User: A loop arginine stands out beside a largely hydrophobic patch of strands on my target, a DUF35 domain-containing protein from the Asgard group.

Target sequence: MSGDFMKESASRCSECDRTVYPPRAFCPYCGPAIDAVYEVELGSEGVILSYTVSQMPPDGFEPPLVLSLVETSSGASILCHGEESVIDSLEIGLSVRIHKGEDGLFHFTLK

Starting minibinder, 94 residues: QNNYVYTFKKAIERLFELDANPDDPNSEREAEFIEFIILRLIQQMPDEDYIPAYRLVKKELETASKRYREYGGKIIKSILKNASPSVRKKILKL

The two are predicted to dock like this:
Amino acid sequence: MSGDFMKESASRCSECDRTVYPPRAFCPYCGPAIDAVYEVELGSEGVILSYTVSQMPPDGFEPPLVLSLVETSSGASILCHGEESVIDSLEIGLSVRIHKGEDGLFHFTLK
Amino acid sequence: QNNYVYTFKKAIERLFELDANPDDPNSEREAEFIEFIILRLIQQMPDEDYIPAYRLVKKELETASKRYREYGGKIIKSILKNASPSVRKKILKL
């Protein structure tokens, strides 16, 4: 119900075309002297860049911990959590949906 | 394919992007998770990708904080551990 509360923004640099999350006042790649950063939507879809599944996660997480670095449709790279049910489908390049959960963490699901 | 090098590049860039926000209390947890992902990528890489991967890490270390140089050190150790002896020797001369 409330998964769409959090329309997330990112910032994009018109000099290097990189997108970063959370939005920044300047491009961390080009530096603060360039006034070329503008706000974009982060995106609700992306592709898996890499992933890992841990059976020995840090305190506060239940195994298996499913983690993925996801490149959003706007070009930002963000860390996303996945459910155990997606493990057998995981591969680099997989298209996924992204949302920010009530826990404040990004999650991905299968399309 | 170059999917591993591209993916490694994006992961390394994200890791050191967190170095730019030293006051964010969540940066350390995210950095640990991204390191987890990076170490997995290294275990899957073909031998020809280790020199490009090494160069990407070294570039970021040029401007890294002391804390993030520790992440870089662990990543380089993993590359050296997984690389063939001949590639390892080449890396050690770079």
């Amino acid at each position: 119900m409330s998964g769409d509360f959090m329309k997330e923004s990112a910032s994009r640099c018109s000099e290097c075309d990189r997108t970063v999350y959370p939005p920044r006042a300047f491009c961390p790649y080009c530096g603060p002297a360039i006034d070329a950063v503008y706000e974009v939507e982060l995106g609700s879809e992306g592709v898996i860049l890499s992933y890992t599944v841990s059976q020995m996660p840090p305190d506060g997480f239940e195994p298996p911990l499913v983690l993925s670095l996801v490149e959003t449709s706007s070009g930002a790279s963000i860390l996303c959590h996945g459910e155990e049910s997606v493990i057998d489908s995981l591969e680099i390049g997989l298209s996924v949906r992204i949302h920010k959960g009530e826990d404040g963490l990004f999650h991905f699901t299968l399309k | 394919q170059n999917n591993y090098v591209y993916t490694f590049k994006k992961a390394i860039e994200r890791l050191f992007e967190l170095d730019a926000n030293p006051d964010d209390p969540n940066s350390e947890r995210e950095a640990e998770f991204i390191e987890f992902i990076i170490l997995r990528l290294i275990q899957q890489m073909p031998d020809e990708d280790y020199i490009p991967a090494y160069r990407l890490v070294k570039k970021e270390l040029e401007t890294a904080s002391k804390r993030y140089r520790e992440y870089g050190g662990k990543i380089i150790k993993s590359i050296l551990k997984n690389a063939s002896p001949s590639v390892r020797k080449k890396i050690l001369k770079l």

What does Glu17→Asp/Glu30→Gln do to the binder?

Reply: All structures and outcomes here come from computation, not from measurement. Binder Glu17, in the first helix, lies against target Val20 and hydrogen-bonds to Tyr29, while Glu30, in the second helix, touches target Leu79. Predicted affinity falls, and no reliable pose emerges. The shorter aspartate may not reach Tyr29, but either substitution could be responsible.

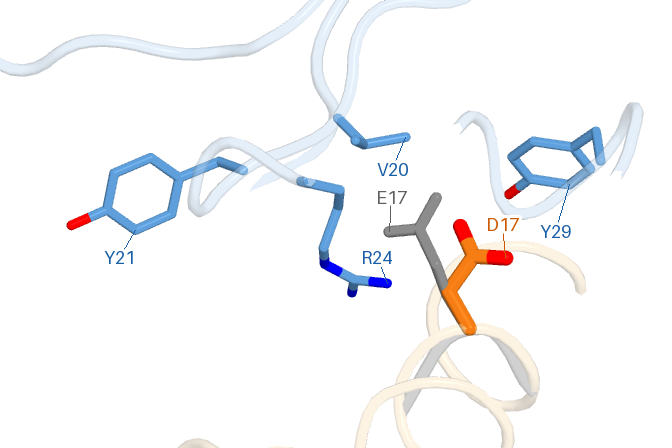
Glu17→Asp is overlaid on the earlier pose near target Val20 and Tyr29, with the old side chain gray, the new one orange and target residues blue. The close-ups each come from a single predicted structure, whose polar contacts are dashed; a bond that most other predictions lack is treated as absent in the text.

User: What about Lys10→Met/Ala20→Gln/Arg40→His?

Reply: Lys10 rests on target Leu49 and forms a salt bridge with Glu71. Ala20, in the binder's loop, grazes target Arg24, and Arg40 meets target Thr52. This design ranks lower than the start, which stays in place. Its pose is too uncertain for contacts to explain why.

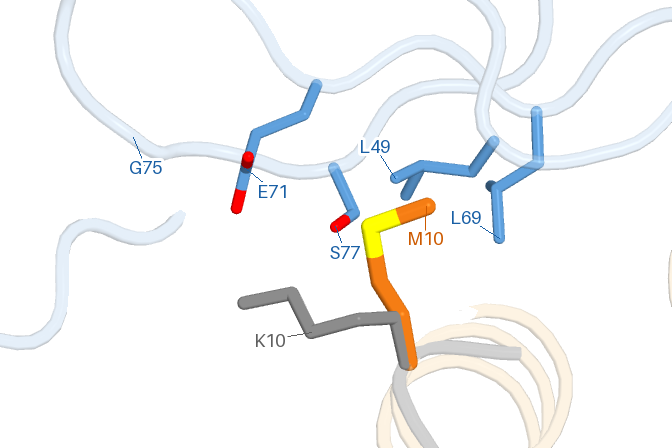
Lys10→Met is overlaid on the earlier pose near target Leu49 and Glu71.

User: And Thr7→Ala/Arg14→Lys?

Reply: In the first helix, Thr7 sits against target Leu49 and Ser50, while Arg14 touches target Leu69 and hydrogen-bonds to the backbone of Tyr21. Predicted binding is much stronger, making this the best design so far. Lys14 keeps those contacts and adds a hydrogen bond to the backbone of target Ser77, while Ala7 only brushes the surface. Lysine may fit neatly between the backbone carbonyls, and alanine may ease crowding, though their effects are not separated.

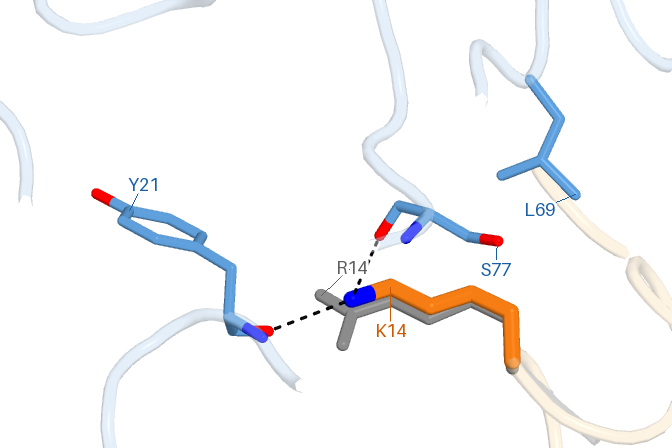
Arg14→Lys is shown with target Tyr21, Leu69 and Ser77.

User: Building on that, how does Tyr6→Phe/Arg40→His fare?

Reply: Tyr6 skims target Leu49 and Glu71, and Arg40 leans on target Thr52. The pair is predicted to be harmless but brings no gain, so it is not kept. Phe6 settles against target Leu49 and Ile92, and His40 hydrogen-bonds to Thr52. These contacts may offset losses elsewhere, including binder Lys10's salt bridge.

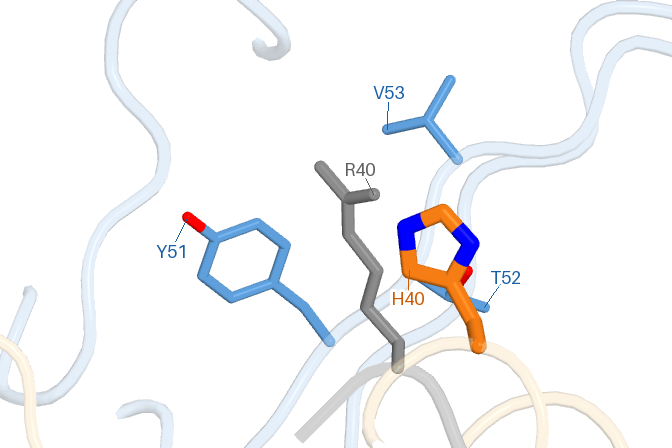
Arg40→His is shown beside target Tyr51, Thr52 and Val53.

User: What happens with Phe33→Leu/Phe36→Ile?

Reply: Phe33, in the second helix, nestles among target Pro58, Phe61, Leu65, Leu67, Leu79 and His81. Phe36 lightly touches target Thr52, Pro58 and Leu67. Predicted affinity holds about level, and both phenylalanines stay. Leu33 still reaches Phe61, Leu67 and Leu79, and Ile36 meets Pro58, suggesting that this patch accepts hydrophobic side chains without rings.

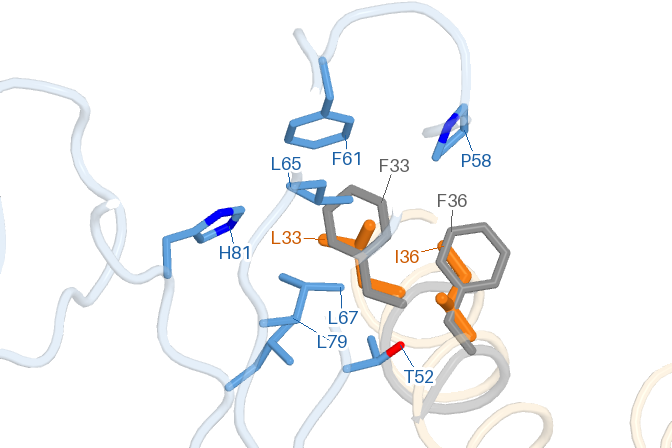
Phe33→Leu/Phe36→Ile is shown among target Pro58, Phe61, Leu67 and Leu79.

User: How about Tyr6→Arg/Lys10→Leu?

Reply: Both original residues face target Leu49 and Glu71, Tyr6 loosely and Lys10 through packing and its salt bridge. The design ranks far lower and is dropped. With no dependable pose, the cause is unclear, although arginine may be a poor neighbor for Leu49.

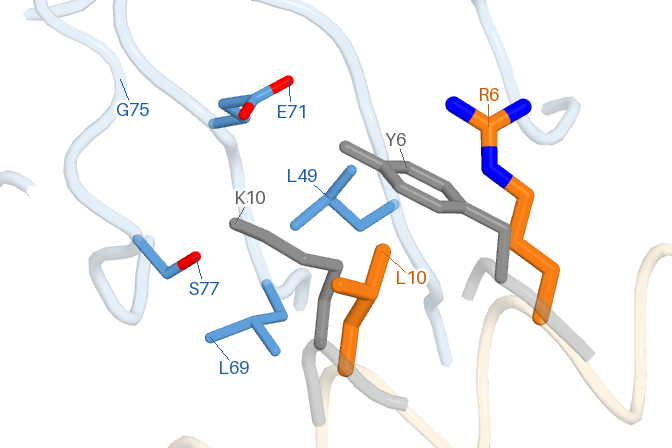
Tyr6→Arg/Lys10→Leu is shown with target Leu49 and Glu71.

User: And Tyr6→Trp/Glu13→Gln?

Reply: Tyr6 has only those light contacts, whereas Glu13 pairs with target Arg18 and lies on Tyr29. Predicted affinity falls sharply, so neither substitution is kept. Trp6 contacts target Leu49 and Ile92, but Gln13 loses the salt bridge and scarcely reaches Tyr29. The missing charge, the bulky tryptophan or both could account for the fall.

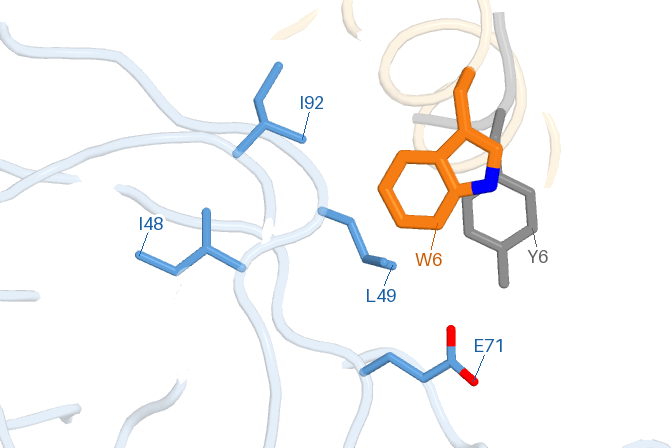
Tyr6→Trp is shown near target Leu49, Glu71 and Ile92.

User: What does Arg29→Ile/Ile42→Val do?

Reply: Arg29 brushes target Pro58, Asp59 and Phe61, and Ile42 has no consistent partner on the target. The ranking is essentially unchanged, and the best design so far stands. Ile29 rests on Pro58 and Val42 stays out of contact, so both positions seem peripheral here.

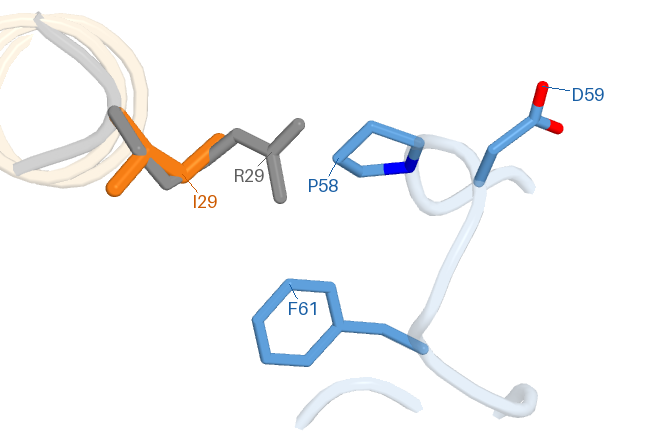
Arg29→Ile is shown beside target Pro58, Asp59 and Phe61.

User: What about Glu32→Phe/Ile37→Leu?

Reply: Glu32 makes no lasting contact, while Ile37 lies across the target's strands at Ser50, Thr52, Leu67, Ser68 and Leu69. Predicted affinity rises greatly, and both substitutions carry forward. Phe32 meets target Pro58, Leu37 sits on target Tyr51 and Thr52, and the backbone of binder Ala7 gains a hydrogen bond to Ser50. Covering the proline, reseating the helices or both may explain the gain. Binder Lys10's salt bridge disappears, so it looks dispensable.

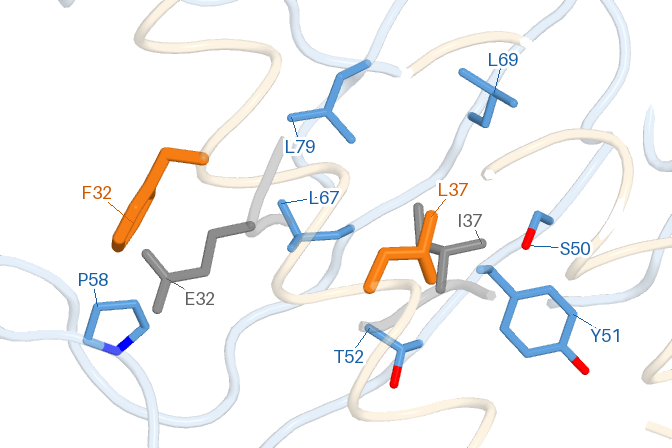
Glu32→Phe/Ile37→Leu is shown with target Tyr51, Thr52, Pro58 and Leu67.

User: From there, what comes of Ala20→Leu/Pro22→Ala/Asn26→Glu?

Reply: Ala20 now touches target Phe26 and Pro28, while binder Pro22 and Asn26 have no stable contacts. The combination is predicted to be helpful and becomes the best design so far. Glu26 forms a salt bridge with target Lys100, hydrogen-bonds to target Tyr21 and touches target Pro22. Target Arg24 gains hydrogen bonds with binder Asn21 and the backbones of Glu17 and Leu20. The charge pair and a better-placed loop are both plausible contributors.

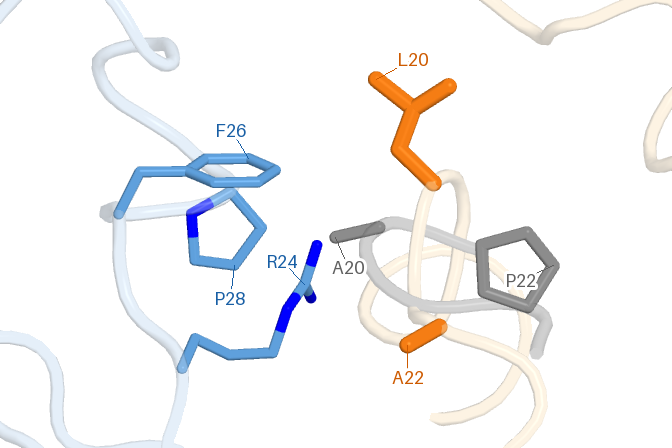
Ala20→Leu/Pro22→Ala is shown near target Arg24, Phe26 and Pro28.

User: How does Glu30→Gln/Phe33→Leu/Arg40→Ala compare?

Reply: Glu30 touches target Tyr21 and hydrogen-bonds to the backbone of Leu79. Phe33 contacts target Phe61, Leu67, Leu79 and His81, and Arg40 hydrogen-bonds to target Thr52 and the backbone of Val53. Predicted binding is about as strong, and nothing is adopted. Gln30 and Leu33 keep the same partners, while Ala40 merely touches Thr52. Apparently neither the charge at 30 nor the arginine's hydrogen bonds are essential.

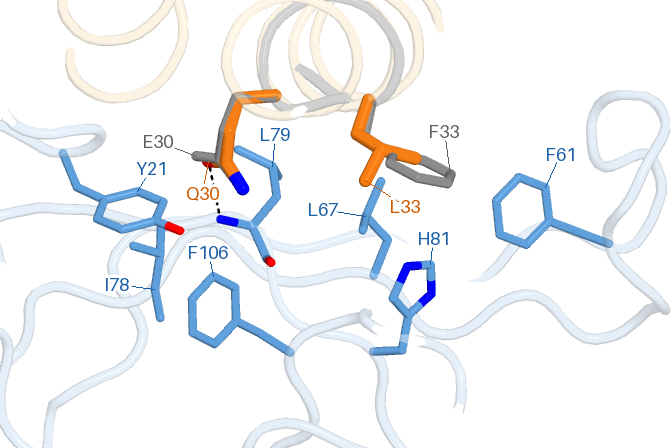
Glu30→Gln/Phe33→Leu is shown among target Tyr21, Phe61, Leu67, Leu79 and His81.

User: And Tyr6→Trp/Lys14→Tyr?

Reply: Tyr6 now rests on target Ile92, and Lys14 bridges the backbones of target Tyr21 and Ser77. The pair is predicted to be very harmful and is discarded. Trp6 adds contact with target Leu49. Tyr14 retains packing against target Leu69, Ser77 and Leu79 but loses the backbone hydrogen bonds. That loss is a likely cause, though tryptophan at 6 also appears in an earlier low-ranking design.

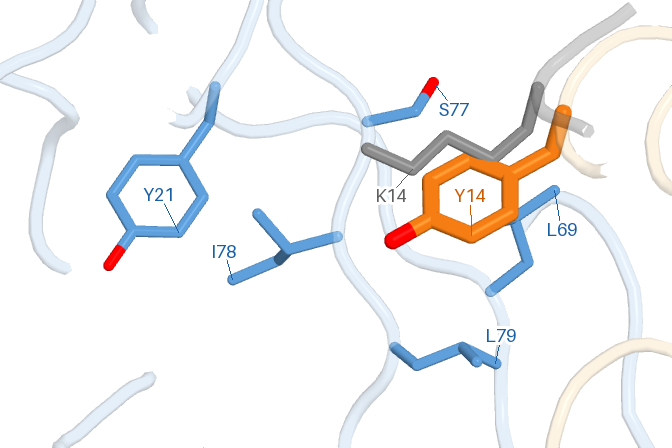
Lys14→Tyr is shown with target Tyr21, Leu69, Ser77 and Leu79.

User: What happens with Asn21→Trp/Leu37→Glu?

Reply: Binder Asn21 hydrogen-bonds to target Arg24, and Leu37 covers target Tyr51 and Thr52. This design ranks far below the best design so far. Trp21 lies against target Arg24 and Pro28 without the hydrogen bond, Glu37 bonds to target Ser50 and Thr52, and the binder shifts. Burying a charge against the strands may cost more than those bonds repay, though the tryptophan could also contribute.

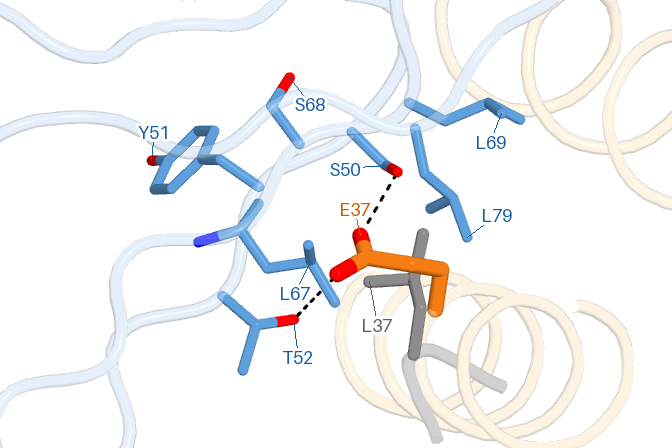
Leu37→Glu is shown against target Ser50, Tyr51 and Thr52.

User: How about Phe36→Ile/Arg40→Ala?

Reply: Phe36 now contacts target Ser54, Pro58 and Leu65, and Arg40 bonds to target Thr52 and Val53. Predicted affinity hardly moves, so the originals remain. Ile36 meets target Pro58 and Leu67, and Ala40 still touches Thr52. This end of the helix seems tolerant of smaller side chains.

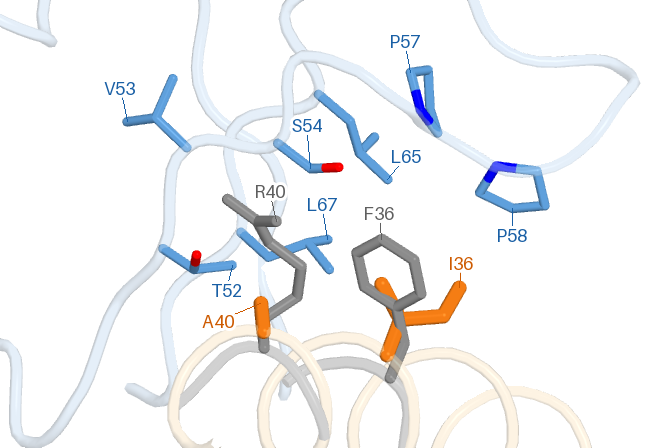
Phe36→Ile/Arg40→Ala is shown near target Thr52, Ser54, Pro58 and Leu67.

User: What does Lys14→Glu/Glu30→Asp do?

Reply: Both original residues hydrogen-bond to the target's backbone, Lys14 at Tyr21 and Ser77, and Glu30 at Leu79. Predicted binding is much weaker, and the design is set aside. Glu14 still touches Ser77 and Asp30 touches Leu79, but those bonds vanish and the pose moves. A carboxylate cannot donate hydrogen bonds to carbonyls, and aspartate may be too short, so either could be at fault.

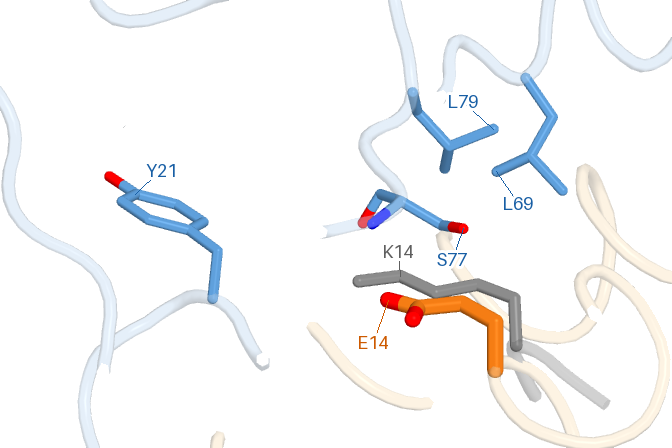
Lys14→Glu is shown with target Tyr21, Leu69, Ser77 and Leu79.

User: And Ala11→Leu/Asp19→Glu?

Reply: Ala11 just reaches target Leu69, and the backbone of Asp19 hydrogen-bonds to target Arg24. Predicted affinity falls steeply, and neither is retained. Leu11 presses on Leu69, Glu19 loses contact, and the binder moves, separating its Ala7 from target Ser50 and its Lys14 from Leu69. Leucine may wedge the helix away, or the loop may be disturbed.

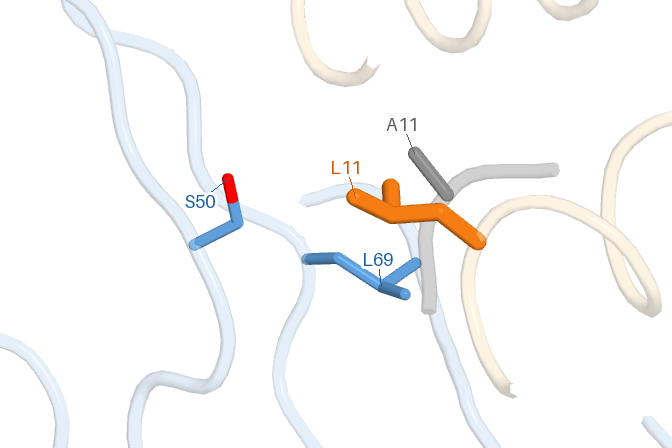
Ala11→Leu is shown beside target Ser50 and Leu69.

User: Which design is best overall?

Reply: The one carrying Thr7→Ala/Arg14→Lys/Ala20→Leu/Pro22→Ala/Asn26→Glu/Glu32→Phe/Ile37→Leu ranks far higher than the start, and its interface is predicted with confidence.

Its sequence: QNNYVYAFKKAIEKLFELDLNADDPESEREAFFIEFLILRLIQQMPDEDYIPAYRLVKKELETASKRYREYGGKIIKSILKNASPSVRKKILKL

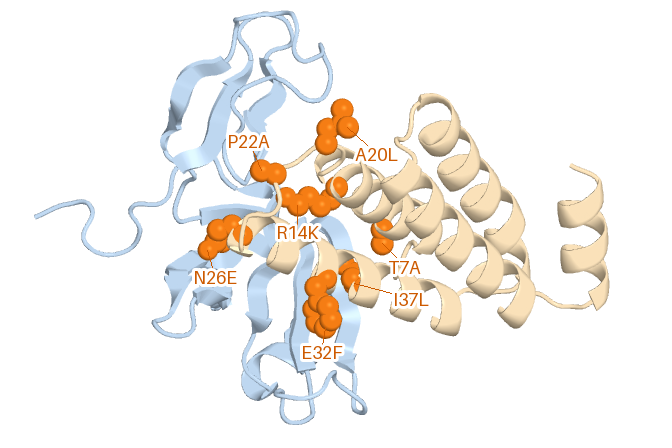
The whole complex is shown with the target pale blue, the binder pale orange and side chains that differ from the start as orange spheres.

User: So what does this target want from a binder?

Reply: The predictions favor a hydrophobic second helix flanked by well-placed polar groups, although every substitution comes with others, so individual roles are inferred. On that helix, they favor Phe32 over target Pro58, phenylalanine or leucine at 33 against target Phe61, Leu67 and Leu79, and Leu37 on target Tyr51 and Thr52. Binder positions 36 and 40 accept smaller side chains.

For polar contacts, they favor Lys14 reaching the backbone of target Tyr21 and Ser77, glutamate or glutamine at 30 for the backbone of target Leu79, Glu17 by target Tyr29, and Glu26 by target Lys100. The binder's loop is best placed to hydrogen-bond with target Arg24, and alanines at 7 and 11 appear to let the first helix sit close.

The lower-ranking designs argue against glutamate or tyrosine at binder position 14, a negative charge at 37, shortening the glutamates at 17 or 30, neutralizing Glu13, nonpolar replacements for Lys10, tryptophan at 6 or 21, and added bulk at 11.